Reshaping a nanobody interface against a bacterial RidA family protein

The target was a bacterial protein of the RidA family, with the sequence: MPRDIIYTPKAAKPPPMYSQAVRAAGLVFVSGTAPTDPETGQFVGSTVQEQTRQCLTNIAAILEAAGSAMDKIVSVTIVLADEDDFAGMNEEYLRWFPANPPARQGAKLPARVPGLKVSIAAIAEA

Its binding site consisted mostly of loops, including a proline-rich stretch around a lysine. The binder was a nanobody that began as: QVQLQESGGGLVQPGGSLRLSCAASGDNFSLYDVGWYRQAPGHQRELVAVKTTNGITYYTESVKGRFTISRDNARKMVYLQMNSLKPEDTAVYYCNAVEWEYGPFVYKYKHYWGQGTQVTVSS

A model of the two together, with the target as the first chain:
Amino acid sequence: MPRDIIYTPKAAKPPPMYSQAVRAAGLVFVSGTAPTDPETGQFVGSTVQEQTRQCLTNIAAILEAAGSAMDKIVSVTIVLADEDDFAGMNEEYLRWFPANPPARQGAKLPARVPGLKVSIAAIAEA
Amino acid sequence: QVQLQESGGGLVQPGGSLRLSCAASGDNFSLYDVGWYRQAPGHQRELVAVKTTNGITYYTESVKGRFTISRDNARKMVYLQMNSLKPEDTAVYYCNAVEWEYGPFVYKYKHYWGQGTQVTVSS
């Protein structure tokens, strides 16, 4: 099956190096998604809770464009700038995955990005 | 930075065609995503079409098959060919360009907007 490149103006624009998501093999692979407001191109919020909300809001829009949904997510990768933000990230994250949560892994951001506290990637069923 | 100037709007009858043009000035035009948005009176501005630097083309559902976005990087031009126009297409049309903020992940960007050109579809 050919792969489909997913694009929606309702989520943060992808730079030229990657797509918002790729649908292939019965799955949707959502790129690491920053808490960027699609309208302004700037990060939303100064707390990790606000940024987690925006990342997941962007992911929800991308999944909708791909014919999928948040409750079809099977795997999540959380990338944090500061490990002290795990509790704040989890506070917001639990609001989005209250039951039957997906698999999850975490990492630290590989490079400093001013103002960025969290980036989230996901894999969902198509 | 980039400055954008639209032209080509006007009055047209239903079923007619128009071609909008957008002249860009500034450096690095080939590195920007470009697009068209529109805003009718009493409505929020909405995306019409995007053409990315890496070749993705997107159209909002209501214009698919009728509108075509294109770009000419050498001349720093963006175009919107609008065919089979409907009264619902009446709006001010804005040219848009997106400049990426450099960094390891390129997470932030800035929109640039033209001043708009009026398209009116009426008999």

Residues are numbered sequentially along each chain, not by an antibody scheme, and belong to the binder unless assigned to the target. All structures and binding effects described here were computed rather than measured.

Round 1 introduced Y109→H/H111→R in CDR3, and of the starting design and this variant, the variant was the better predicted binder. H109 lost tyrosine's contact with target T36 and its hydrogen bond to the target K13 backbone. The longer, positive R111 gained a salt bridge to target E39 and a hydrogen bond to the target P38 backbone, which may have outweighed those losses. The variant became the current lead.

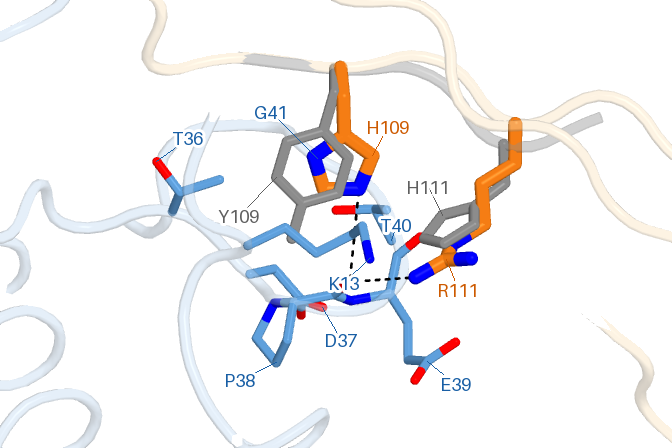
Y109→H/H111→R beside target K13, P38 and E39, with old side chains gray, new ones orange and target residues blue. Each close-up shows one of several predicted models, with close polar atoms joined by dashes; the text goes by what most predictions agree on, which may be fewer bonds.

In round 2, N54→K/I56→R/Y107→R was predicted to leave a far poorer binder than the current lead. In CDR2, N54 had bonded to the target P16 backbone and I56 had rested on target Y7, while Y107 in CDR3 had met target A34, F43 and L116. The variant could not be placed reliably, but three added positive charges plausibly suited these largely nonpolar surfaces badly.

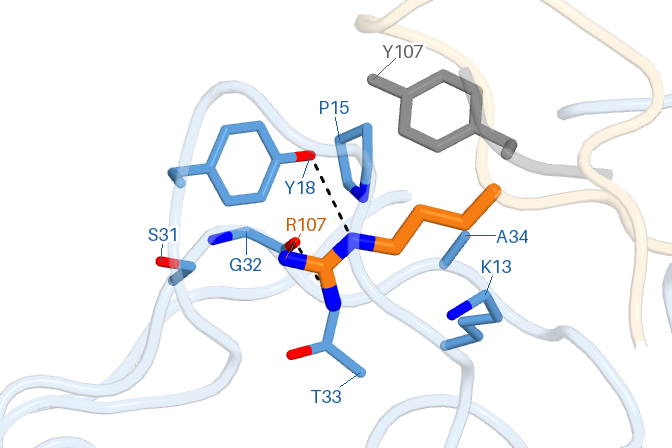
Y107→R near target Y18, T33 and A34.

Round 3 applied V106→L/Y107→R, which yielded a much looser binder in the prediction. V106 in CDR3 had lain against target P15 and M17. No dependable arrangement emerged, so the recurring arginine at 107 was only a suspect.

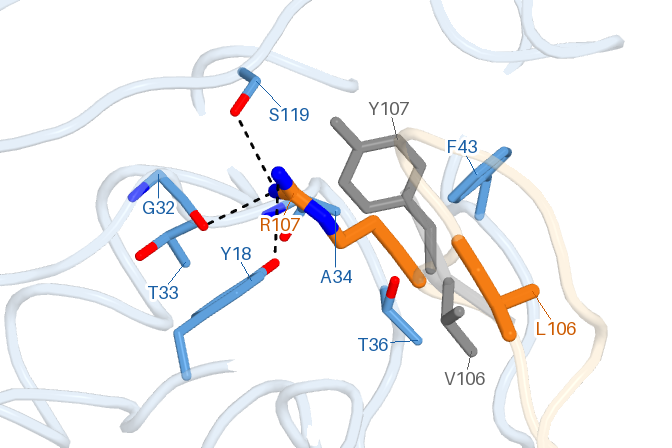
V106→L/Y107→R near target A34, T36 and F43.

For the N54→S/Y58→D/K108→G variant of round 4, predicted affinity fell sharply. The changes removed a CDR2 ring that had covered target Y7 and P9 and a CDR3 side chain that had leaned on target F43. Lost packing was a plausible cause, although the new binding geometry was uncertain.

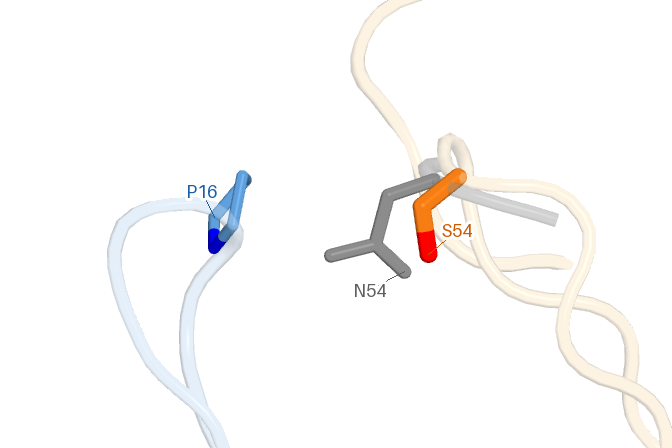
N54→S near target P16, with the variant superimposed on the current lead's pose.

With D33→A/I56→V/V106→Y in round 5, binding was expected to be far poorer. Alanine could not supply the salt bridge from D33 in CDR1 to target K13, and tyrosine added bulk beside target P15 and M17. Without a trustworthy model of the complex, neither explanation could be confirmed.

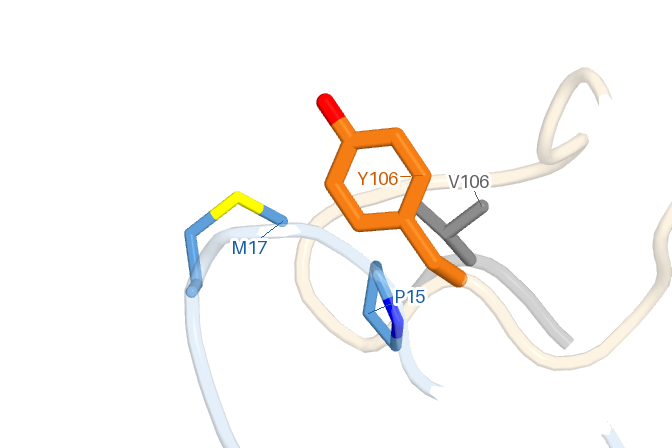
V106→Y beside target P15 and M17.

Round 6 compared D33→Y/F105→Y with the current lead, and the lead was by far the better predicted binder. Y33 reached target Y7 and P14 but gave up target K13, while CDR3 residue 105 moved from target P110 to V113. The new aromatic contacts apparently did not make up for the lost salt bridge.

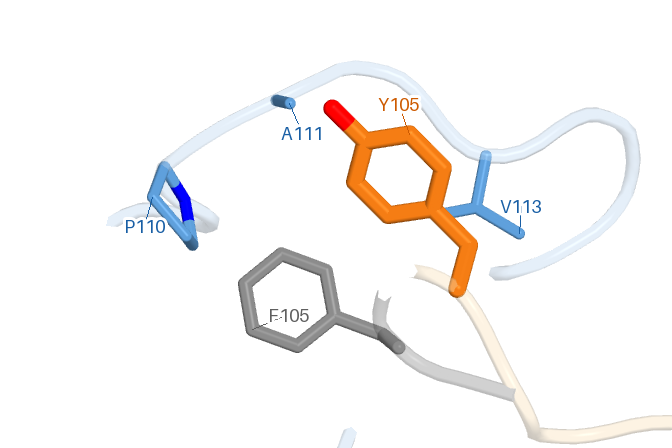
F105→Y beside target P110, A111 and V113.

In round 7, Y58→F/F105→V/R111→D was predicted to make the nanobody a much poorer binder. Aspartate put a negative charge where arginine had paired with target E39, suggesting repulsion, though the variant's contacts could not be assigned with confidence.

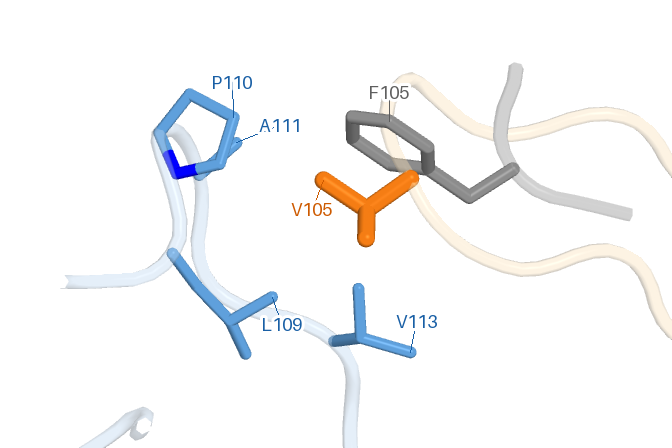
F105→V near target L109, P110 and V113.

W100→L/Y107→V, applied in round 8, yielded a far looser modelled binder. The broad ring of W100 in CDR3 had spanned target K13 through P16, whereas leucine touched only the lysine. V107 kept target F43 and gained V113 but lost A34 and L116. Reduced cover of the prolines, which stack well on aromatic rings, probably contributed.

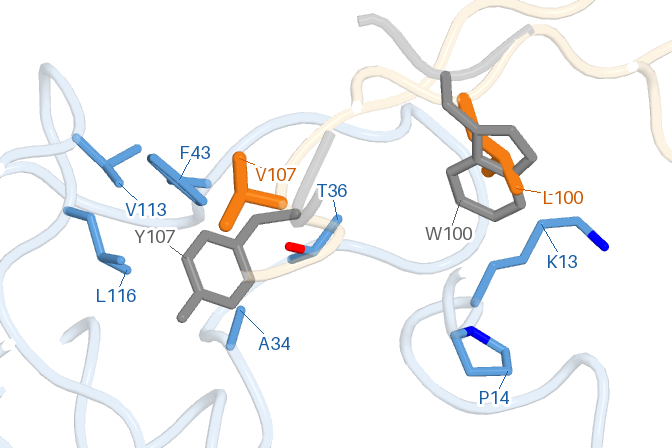
W100→L/Y107→V near target K13, P14 and F43.

For I56→N/Y107→G/K108→Q in round 9, computed affinity dropped steeply. Polar N56 left target Y7 and only grazed target I5, and G107 retained just the backbone hydrogen bond to target T36. Q108 added a hydrogen bond to target Q42, seemingly too little to offset the losses.

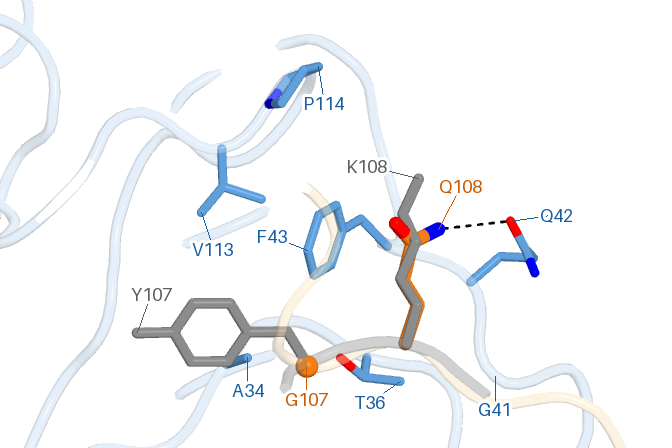
Y107→G/K108→Q near target T36, Q42 and F43.

With D33→G/F105→W/Y107→F in round 10, binding was expected to be much poorer. F107 reproduced the contacts of tyrosine, but neither G33 nor W105 engaged the target consistently. This again suggested a cost to losing the salt bridge with target K13.

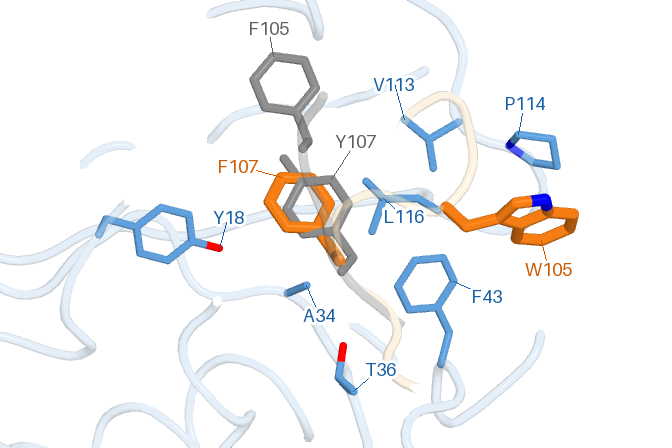
F105→W/Y107→F near target A34, F43 and L116.

Round 11 set Y58→W/Y107→G/H109→Y against the current lead, and the variant was the better predicted binder. W58 offered a larger ring to target Y7 and P9. The restored Y109 regained its hydrogen bond to the target K13 backbone and added packing against target T36 and P38. These gains may have outweighed the loss of side-chain packing at 107 and of the salt bridge from R111 to target E39. All three changes were carried forward in the new lead.

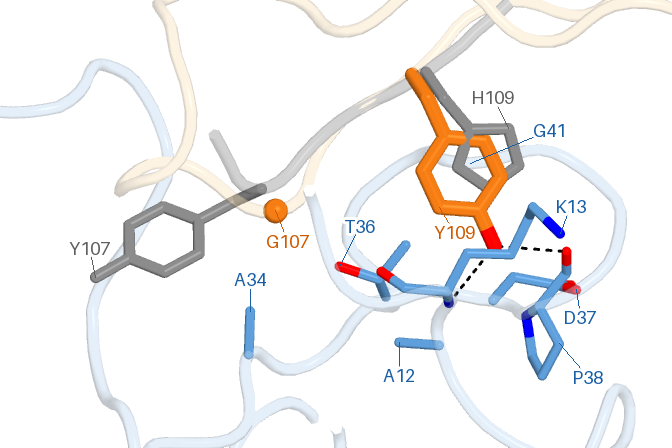
Y107→G/H109→Y near target K13, T36 and P38.

Against this lead, W58→F/R111→S in round 12 was predicted to leave a far poorer binder. F58 still met target Y7 and P9, but the short serine lost arginine's hydrogen bonds to the backbone of target P38 and E39. D33 also parted from target K13, so lost polar anchoring was a likely factor.

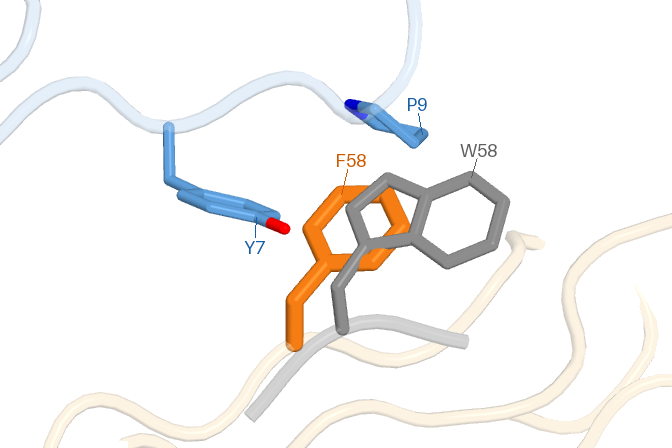
W58→F beside target Y7 and P9.

Round 13 applied W58→Y/W100→H/K108→P and yielded a much looser predicted binder. Residues 58 and 108 kept their partners. H100 hydrogen-bonded to the target P14 backbone but lay against only target K13 and P15, hinting that a smaller, polar ring covered this loop less well.

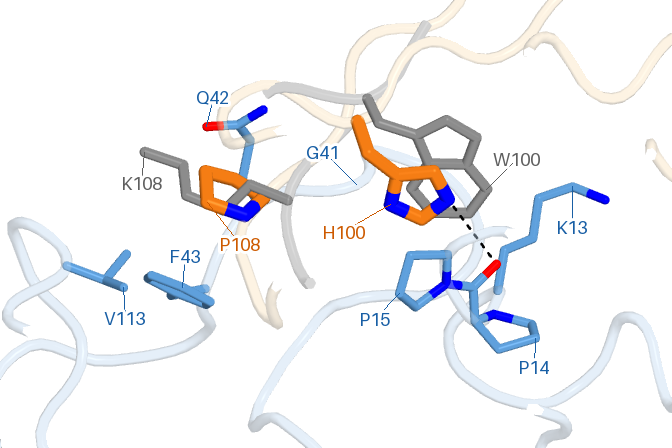
W100→H/K108→P near target K13, P15 and F43.

For P104→V/Y109→F/R111→Y in round 14, modelled affinity fell markedly. P104 in CDR3 had nestled against target P15 and M17, with a backbone hydrogen bond to target Y18, whereas valine merely brushed target V113. F109 lost all of tyrosine's hydrogen bonds, and Y111 turned to target K13, which D33 released. Any of these shifts could have contributed.

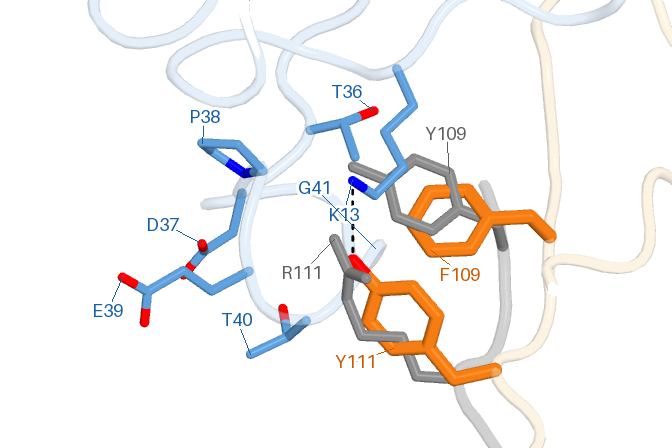
Y109→F/R111→Y near target K13, P38 and E39.

With T52→N/T53→D/G107→F in round 15, binding was expected to be far poorer. F107 filled the patch formed by target A34, F43, V113 and L116. In CDR2, however, residue 52 lost target Y7, residue 53 still only skimmed target P16, and N54 lost its hydrogen bond to that proline. The disturbance in CDR2 may have outweighed the added packing.

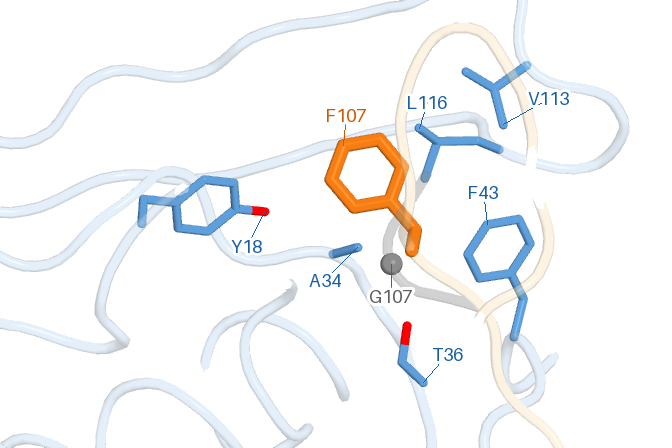
G107→F near target A34, F43, V113 and L116.

Round 16 compared E101→H/R111→H with the current lead, which was the better predicted binder by a wide margin. CDR3 residue 101 lost its hydrogen bond to target Q42, and H111 reached the backbone of target E39 but no longer that of P38. Histidine probably lacked the reach or geometry to replace either side chain.

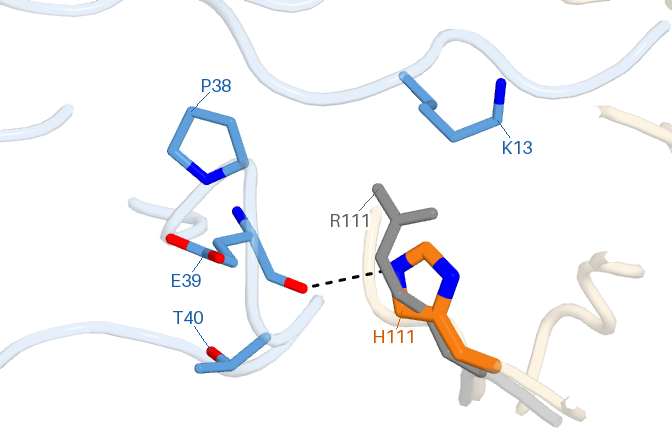
R111→H near target P38, E39 and T40.

The best design overall came from round 11. It differed from the start by Y58→W/Y107→G/H111→R and was predicted to bind far better, with a confidently modelled interface. Its sequence was: QVQLQESGGGLVQPGGSLRLSCAASGDNFSLYDVGWYRQAPGHQRELVAVKTTNGITWYTESVKGRFTISRDNARKMVYLQMNSLKPEDTAVYYCNAVEWEYGPFVGKYKRYWGQGTQVTVSS

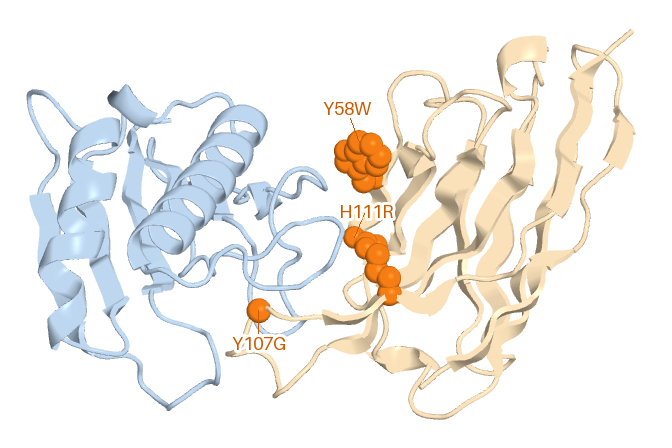
The whole final complex, with the target pale blue, the binder pale orange and the side chains that differ from the start as orange spheres.

Because changes always came in groups, the preferences at individual positions remain inferences. The predictions favored broad aromatic rings on the target's proline-rich surfaces, with W58 against target Y7 and P9 and W100 across target K13 through P16, supported by I56 on target Y7 and P104 on target P15 and M17. They also favored an acidic residue at 33 to pair with target K13, and side chains able to hydrogen-bond to the target's loops: N54, E101, Y109 and the long R111. At 107, glycine kept the backbone bond to target T36 and appeared in both a better and a poorer variant, so a ring there seemed dispensable in a suitable context. The predictions disfavored combinations that removed the acid at 33, shrank W100, shortened R111, put arginine at 107 or added charge to CDR2.